Mutating an antibody against a Nocardia cold-shock protein

The target was a cold-shock protein from Nocardia: MPGWQRGQVAWFNAEKGFGYLTSATGDAVFVDYRTIDMPGYKTLSPGQAVVFTLTHTSGGPEATQVLPFPRTGDEL

The starting antibody Fv, with heavy (H:) and light (L:) chains each numbered sequentially, was: VH: QVQLVQSGAEVKKPGASVKVSCKAFGYTFKYQSIHWVRQAPGQGLEWVGWILRFNGTTRYAQKFQGRVTMTRDTSISTAYMELSRLRSDDTAVYYCARWLYDDNGNFYAYWGQGTMVTVSS VL: DIQMTQSPSSVSASVGDRVTIACQASQSVYDELNWYQQRPGKAPQLLIYKASTLESGVPSRFSGSGSGTDFTLTINSLQPEDFATYYCQQYGWTGYTFGGGTKLEIK

Folding the sequences together gives this model.
């Protein structure tokens, strides 16, 4: 998938609905629950693998869409 | 655009320590990671570790655990790598590097010019 | 630890030749693999990222392929300036492991 990269959840506060990812290159990326593309209650666990897109803001890189990983046969 | 400038060459004796600096110029994000990679003369590239400038988080290659310390000073956009208890096989060029994706998924790799560290009796 | 096995360690070729360099990971790195060119006395320069995407400004005679564990760098119509050492690097996992390098020598 164009613009998608692998990452890992650093931490996520399910009550407040935000957290941080560690990108494949080690950068910290802000994630808001609204960008998590999964059914049901949107939460992430520390260490969980994800794929994501980002945008760079004045406050740092922010995820624009996050999918849980691994997904069988879905690397692109 | 992004430029990484490292401190100058060092000559050290076995058992000493060395501290190499890496200053970033140009547009920089405070959430950026800095990697360190070394290359002994005539040898390949070897990852040493990384530091996340945002909060000082580090990860070191197992081979260097206990001998390497990476730090940063965000106020001057500088990262440091200190290697202690030097041995002759630590003789190498040490690079800092910045690897990142942009908004469009383009990948960029910026490398410092390298710092030669020579460990000899 | 992910090991990256690169072959051959050296290759001699003539200008105009097609050269292929292989890189094998000990476990899947997905498509998160870089190829670098390193000229003597210089820092490595990125040629290809994400296994197959050319970095901006890299000549189209360079191409990369593969995913998972097996990757290939191909140089079509070798030029004199392509004399260098080439490295693969995985960035799918912490460790950011490099291959052992392939020295390309011009006959």
């Amino acid at each position: 998938m164009p613009g998608w990269q692998r990452g890992q959840v650093a931490w996520f506060n399910a009550e407040k609905g935000f957290g941080y990812l560690t990108s494949a290159t080690g950068d910290a990326v802000f994630v808001d629950y609204r960008t998590i593309d999964m059914p049901g209650y949107k939460t992430l666990s520390p260490g969980q693998a994800v794929v994501f897109t980002l945008t760079h803001t004045s406050g740092g890189p922010e995820a624009t869409q996050v999918l849980p990983f691994p997904r069988t046969g879905d690397e692109l | 655009q992004v430029q990484l400038v490292q401190s100058g060459a060092e000559v050290k004796k076995p058992g000493a320590s060395v501290k190499v600096s890496c200053k970033a110029f140009g547009y920089t994000f405070k959430y950026q990671s800095i990697h360190w990679v070394r290359q002994a003369p005539g040898q390949g590239l070897e990852w040493v570790g990384w530091i996340l400038r945002f909060n000082g988080t580090t990860r070191y290659a197992q081979k260097f655990q206990g001998r390497v310390t990476m730090t940063r000073d965000t106020s001057i956009s500088t990262a440091y790598m200190e290697l202690s208890r030097l041995r002759s096989d630590d003789t190498a060029v040490y690079y800092c590097a910045r690897w990142l994706y942009d908004d469009n998924g383009n990948f960029y790799a910026y490398w410092g010019q390298g710092t030669m560290v020579t460990v000899s009796s | 630890d992910i090991q990256m096995t690169q072959s051959p360690s050296s290759v001699s070729a003539s200008v105009g030749d097609r050269v292929t360099i292989a890189c094998q990971a000990s476990q899947s790195v997905y498509d998160e693999l870089n190829w670098y060119q390193q000229r003597p006395g210089k820092a490595p320069q990125l040629l290809i990222y994400k296994a197959s995407t050319l970095e901006s400004g890299v000549p189209s005679r360079f191409s990369g392929s593969g995913s998972g564990t097996d990757f290939t760098l191909t140089i079509n119509s070798l030029q004199p300036e392509d004399f260098a050492t080439y490295y693969c690097q995985q960035y799918g996992w912490t460790g950011y492991t490099f291959g052992g390098g392939t020295k390309l020598e011009i006959k």

All structures and binding effects described here were computed predictions, not experimental measurements.

The first design combined H:W99M, H:D103S and L:Y30N, and the predicted outcome was a less stable complex. In the starting CDR-H3 loop, H:W99 had packed against target T25 and H:D103 had hydrogen-bonded to target T55 and H56, while L:Y30 in CDR-L1 lay against target R6, F69 and E75. All three replacements were smaller and may have left these patches uncovered, but the variant had no reliable pose to confirm it.

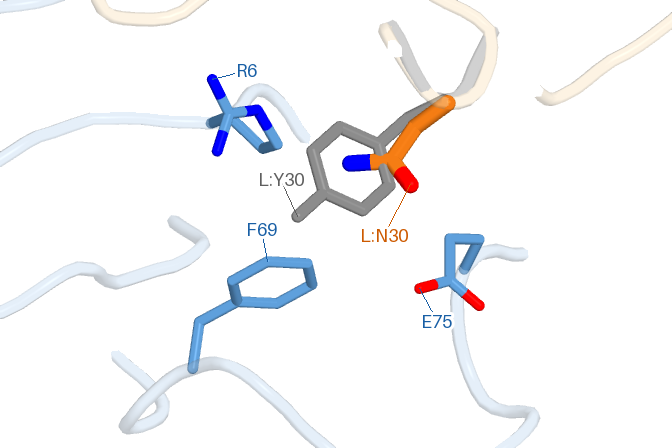
L:Y30N overlaid on the starting pose near target R6, F69 and E75, with the old side chain gray, the new one orange and target residues blue. Dashes in these pictures mark polar contacts in a single prediction; only those that persist from model to model count as bonds in the text.

Once H:W99P, H:G105E and L:Y91K were made in the starting antibody, the predicted interaction was undermined. Proline removed the ring that met target T25 and constrained a backbone that had bonded to it. The other mutations put charges where H:G105 and CDR-L3's L:Y91 had only grazed target G3 and A24. The new arrangement was too uncertain to interpret.

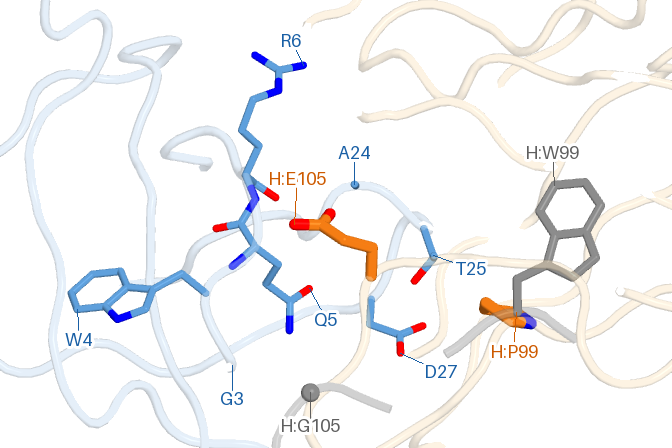
H:G105E and H:W99P overlaid on the starting pose, near target G3 to R6, T25 and D27.

Modeling H:T57N, H:Y101L and L:Y96I suggested essentially unchanged binding, so the starting antibody remained the current lead. Leucine at H:101 kept the packing against target Q5, implying that a ring was dispensable there. Isoleucine at L:96 gave up a hydrogen bond and most contact with target A24, while H:W50 gained contact with target T22. Neither residue at H:57, in CDR-H2, steadily engaged the target.

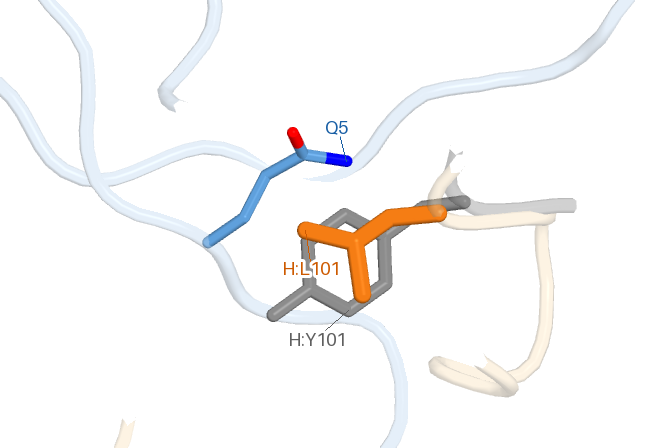
H:Y101L beside target Q5.

Together, H:F29H, H:Y101I and H:N104Y appeared to improve predicted binding greatly, and this design became the current lead. In CDR-H1, histidine at H:29 settled against target G60 and P61, where phenylalanine had made no steady contact. The branched isoleucine at H:101 reached target T25 as well as Q5, whereas H:104 still only brushed G3. H:Y31 also picked up target Y20, and H:W50 lost G26. Better packing at H:29 and H:101 was a plausible explanation, though neither was tested alone.

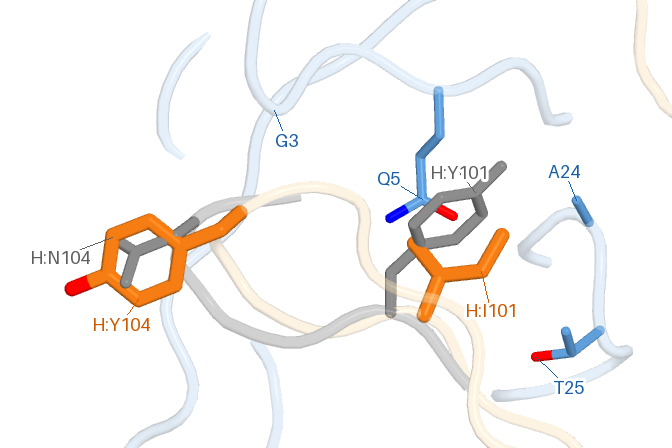
H:Y101I and H:N104Y with target G3, Q5, A24 and T25.

The modeled complex suggested that H:L52F loosened binding sharply relative to the current lead. This CDR-H2 leucine had rested against D27 and A28 on a target strand. Phenylalanine is also hydrophobic, so its larger, rigid ring was the likely problem, although no dependable pose emerged to show a clash.

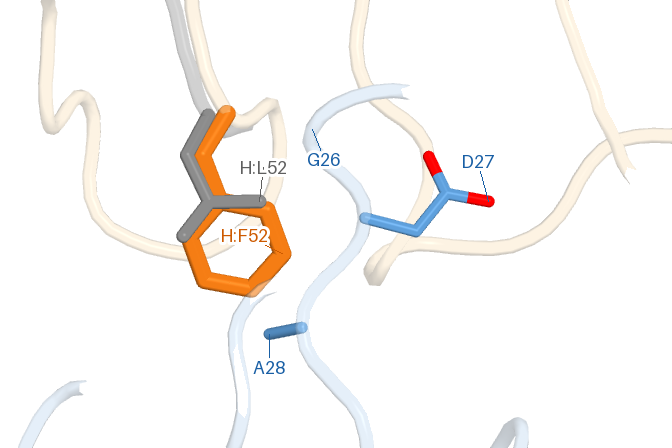
H:L52F beside target G26, D27 and A28.

The predicted outcome of H:Q32Y was a complex about as stable as before, and the current lead stayed. The CDR-H1 glutamine had skimmed target D27, and the broader tyrosine packed against it. H:W50 regained target G26 and H:L100 met target H56, so extra contacts did not necessarily make a better design.

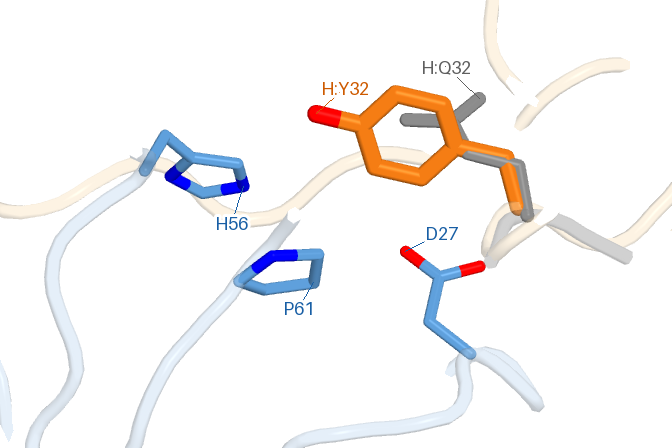
H:Q32Y with target D27, H56 and P61.

Once H:S33A, H:W99R and L:Y96F were introduced, the computed interaction was severely weakened. All three original residues had hydrogen-bonded within the target's A24 to D27 stretch. The mutations removed two hydroxyls and replaced the ring against target T25 with a flexible, charged side chain. Without a trustworthy pose, the new contacts were unknown.

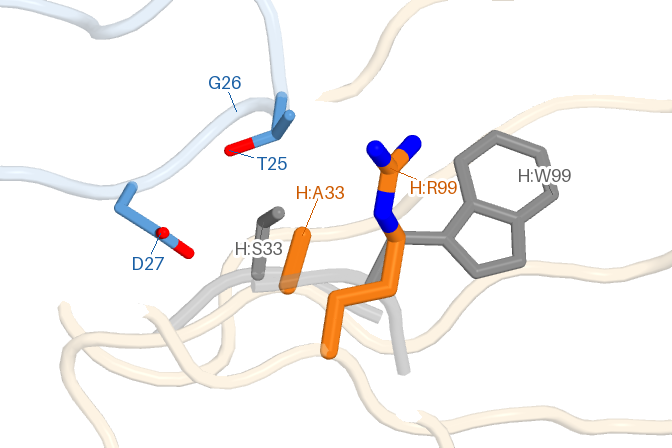
H:S33A and H:W99R beside target T25, G26 and D27.

Evaluating H:L100D, H:D103N and L:G92A suggested much poorer predicted binding, with no convincing pose. Aspartate at H:100 may have been repelled by nearby target D27. Asparagine removed the charge from the side chain that bonded to target H56, and alanine may have restricted the L:92 backbone, which had bonded to target R6.

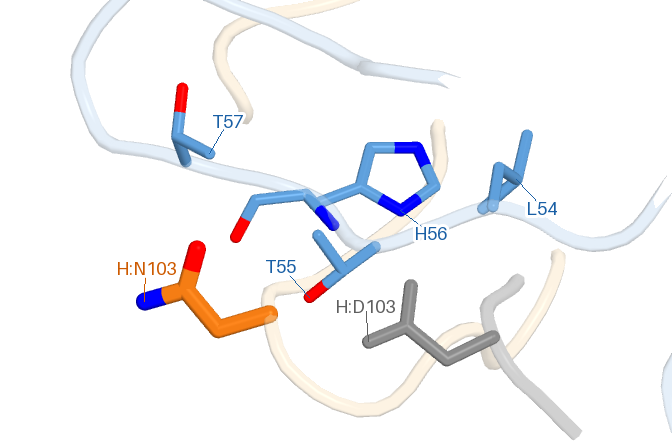
H:D103N overlaid on the current lead's pose, near target L54 to T57.

H:Q32Y, H:S33A and L:Y91L appeared to improve modeled binding, and all three were carried forward. Alanine at H:33 lost serine's hydrogen bond to target T25 but kept its packing on G26 and its backbone bond to D27, suggesting that a small side chain sufficed. H:Y32 and L:L91 only grazed target D27 and A24, respectively. H:W50 regained target G26, but contacts from H:Y31 to Y20, L:Y30 to F69 and L:G92 to R6 disappeared. These changes did not readily explain the gain.

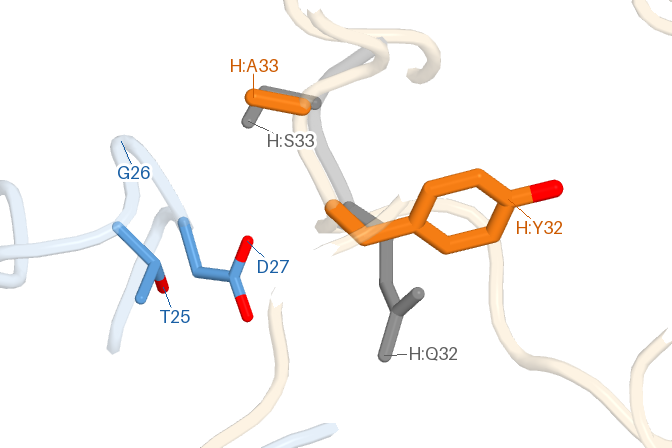
H:S33A and H:Q32Y beside target T25, G26 and D27.

The model suggested that H:H29I, H:F54G and H:D103W left binding far looser than in the current lead. H:29 lost its contact with target G60 and P61, and H:54 its slight touch on A28. Tryptophan at H:103 traded the hydrogen bonds to target T55 and H56 for packing on P2, L54 and T64 and a backbone bond to G3. The pose shifted, bringing H:Y32 onto target H56 and G60 but breaking the backbone pairing of H:Y31 with A28. The new contacts apparently could not replace the old anchors.

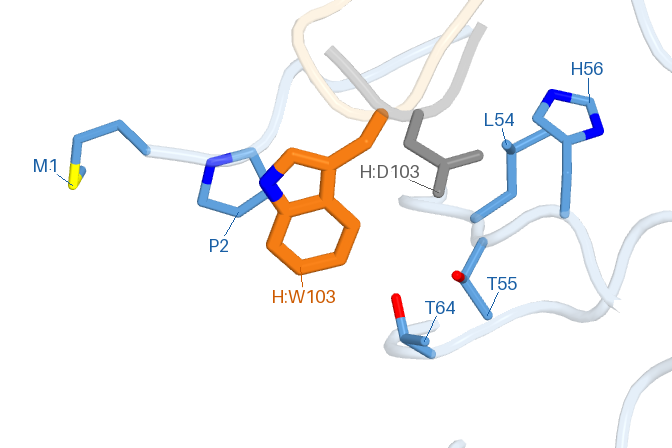
H:D103W with target P2, L54, T55, H56 and T64.

For H:Y32P, H:D102Y and H:G105S, the predicted outcome was a strongly destabilized complex with no reliable pose. The original residues had made only glancing contact: H:Y32 with target D27, H:D102 with Q5, L54 and H56, and H:G105 with G3. Adding a proline and removing a glycine both restrict the backbone, so altered loop shapes were one possible cause.

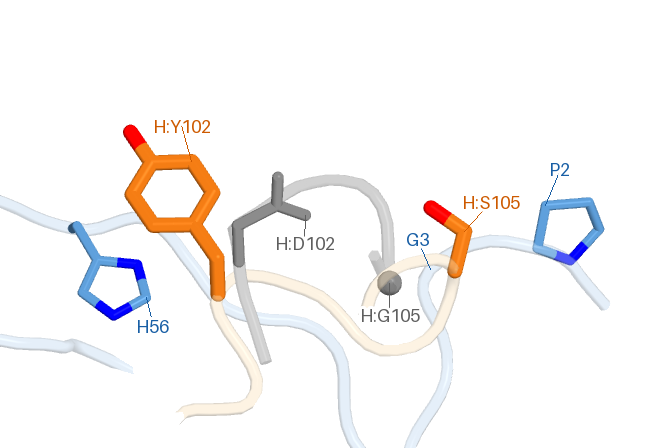
H:D102Y and H:G105S overlaid on the current lead's pose, near target P2, G3 and H56.

With H:Y31D, H:Y104M and L:Y30P in place, the predicted interaction was badly undermined. H:Y31 had covered target A28, G59 and G60, and L:Y30 had lain against R6 and E75, while H:Y104 hardly reached G3. Flat rings suit both exposed glycine backbone and the face of an arginine, so losing them probably hurt, although the variant could not be placed with confidence.

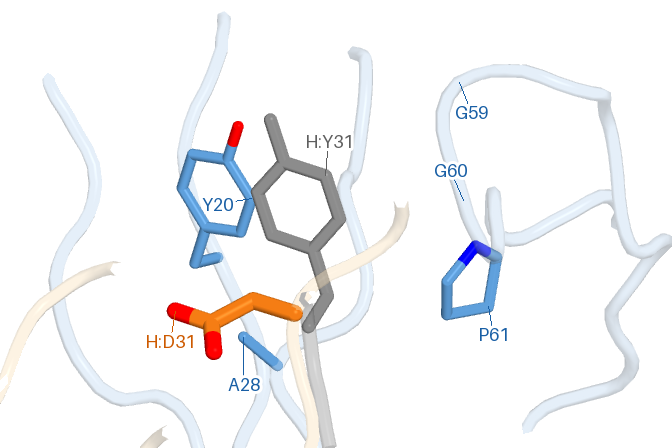
H:Y31D overlaid on the current lead's pose, near target Y20, A28 and G59 to P61.

Modeling H:G105D alone suggested much poorer binding. Aspartate packed against target G3, which glycine had barely reached, while L:Y30 regained target F69 and L:K50 bonded to the backbone of W4. The contacts therefore did not explain the loss. CDR-H3 may have needed glycine's backbone freedom here, which would also fit the setbacks in designs carrying glutamate or serine.

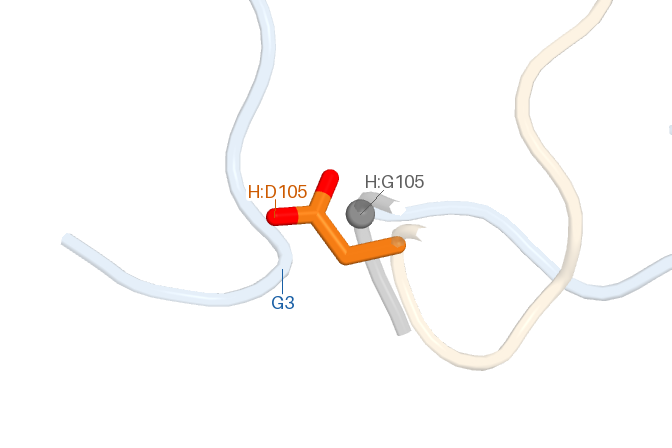
H:G105D beside target G3.

H:Y32R, H:I101T and H:D102S appeared to impair predicted binding severely. Threonine kept isoleucine's branching but offered less hydrophobic surface to target Q5 and T25. The other two mutations made lightly contacting positions more positive. No credible pose was available to distinguish these effects.

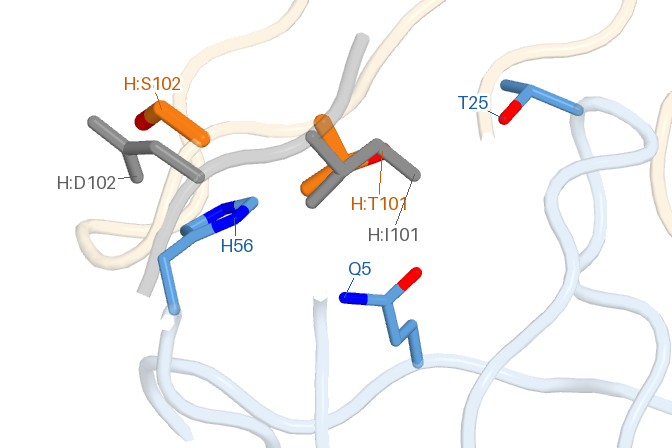
H:I101T and H:D102S with target Q5, T25 and H56.

The calculations suggested that H:H29F, H:Y32Q and H:D103Y greatly loosened binding compared with the current lead. Two mutations restored starting residues, giving up the histidine that met target G60 and P61. The third put a bulky ring where aspartate had bonded to target T55 and H56. The pose was uncertain, but the result echoed the earlier design that changed both H:29 and H:103.

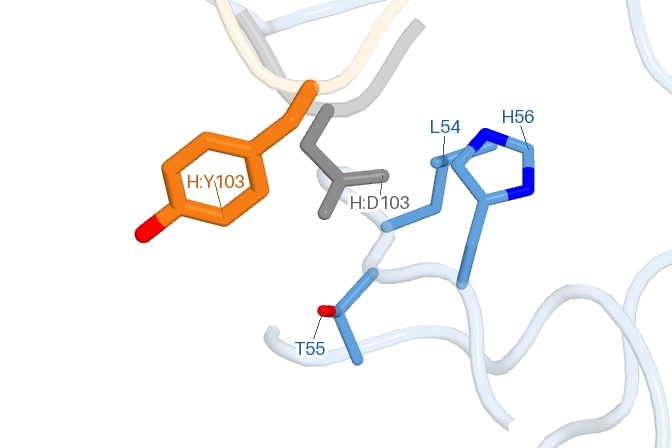
H:D103Y beside target L54, T55 and H56.

The predicted outcome of L:Y96V was a more stable complex, making this the current lead. Valine lost tyrosine's hydrogen bond to the backbone of target A24 and made no steady contact itself. Elsewhere, H:L100 gained packing on target H56, L:Y30 reached F69, and L:K50 bonded to the W4 backbone. Trimming this CDR-L3 side chain may have let neighboring loops settle better, though isoleucine had brought no net gain alongside other mutations in the starting antibody.

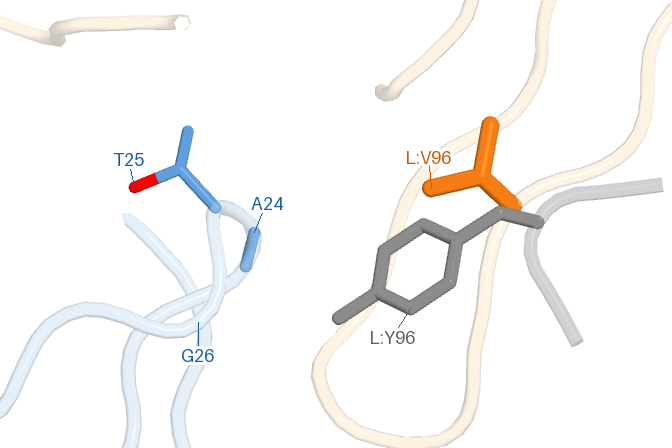
L:Y96V with target A24, T25 and G26.

Once H:T57N, H:W99L and L:Y30D were made, the modeled interaction was weakened. Leucine at H:99 still packed against target T25, but the backbone hydrogen bond was gone. Aspartate at L:30 exchanged packing on target R6 and F69 for a salt bridge to R6, and H:57 still made no steady contact. H:Y31 and H:Y32 gained some packing, while H:H29 left target G59 and G60 and L:G92 lost its backbone bond to A24. The new charge pair and packing seemingly did not cover those losses.

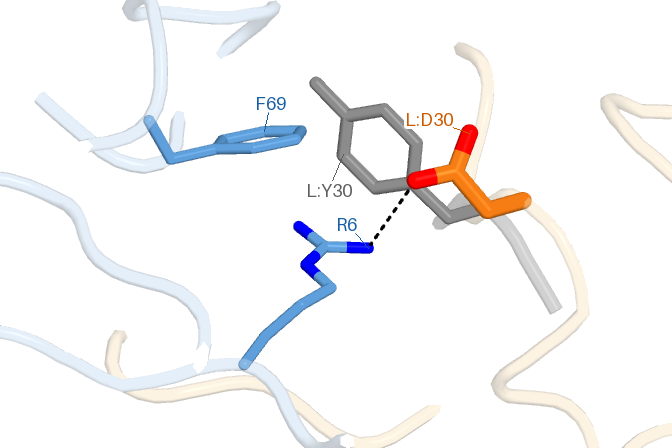
L:Y30D beside target R6 and F69.

The best design overall carried H:F29H, H:Q32Y, H:S33A, H:Y101I, H:N104Y, L:Y91L and L:Y96V. It was predicted to bind far better than the start, with moderate confidence in its modeled interface. Its sequence was: VH: QVQLVQSGAEVKKPGASVKVSCKAFGYTHKYYAIHWVRQAPGQGLEWVGWILRFNGTTRYAQKFQGRVTMTRDTSISTAYMELSRLRSDDTAVYYCARWLIDDYGNFYAYWGQGTMVTVSS VL: DIQMTQSPSSVSASVGDRVTIACQASQSVYDELNWYQQRPGKAPQLLIYKASTLESGVPSRFSGSGSGTDFTLTINSLQPEDFATYYCQQLGWTGVTFGGGTKLEIK

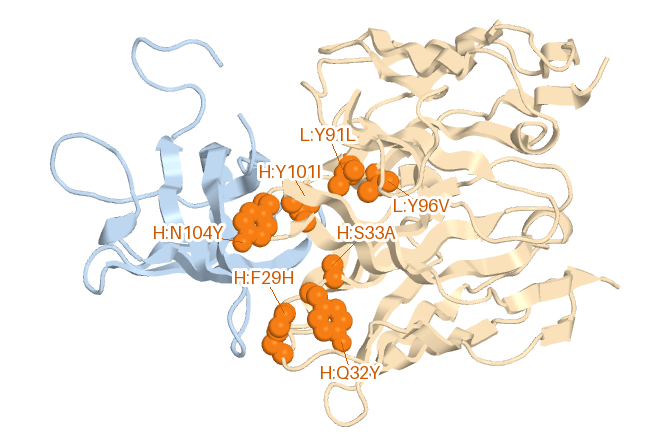
The whole final complex, with the target pale blue, the binder pale orange and the mutated side chains as orange spheres.

The predictions favored a binder centered on the target's A24 to A28 stretch. That meant tryptophan at H:99 and isoleucine at H:101 against T25, a small residue at H:33 against G26, and leucine at H:52 against D27 and A28. H:H35 supplied a hydrogen bond to T25 and H:R98 a salt bridge to D27, though neither was varied. Around this center, the favored design placed H:H29 and H:Y31 on the target's G59 loop, the short, polar H:D103 at T55 and H56, and the aromatic L:Y30 and L:W93 on R6.

Single mutations gave the clearest predicted preferences: valine over tyrosine at L:96, leucine over phenylalanine at H:52, and glycine over aspartate at H:105. Replacing H:W99, H:D103 or L:Y30 also looked worth avoiding, although those positions changed only in combinations. Added contacts alone were a poor guide, and the predictions seemed to favor side chains that left the loops room to keep their backbone hydrogen bonds with the target.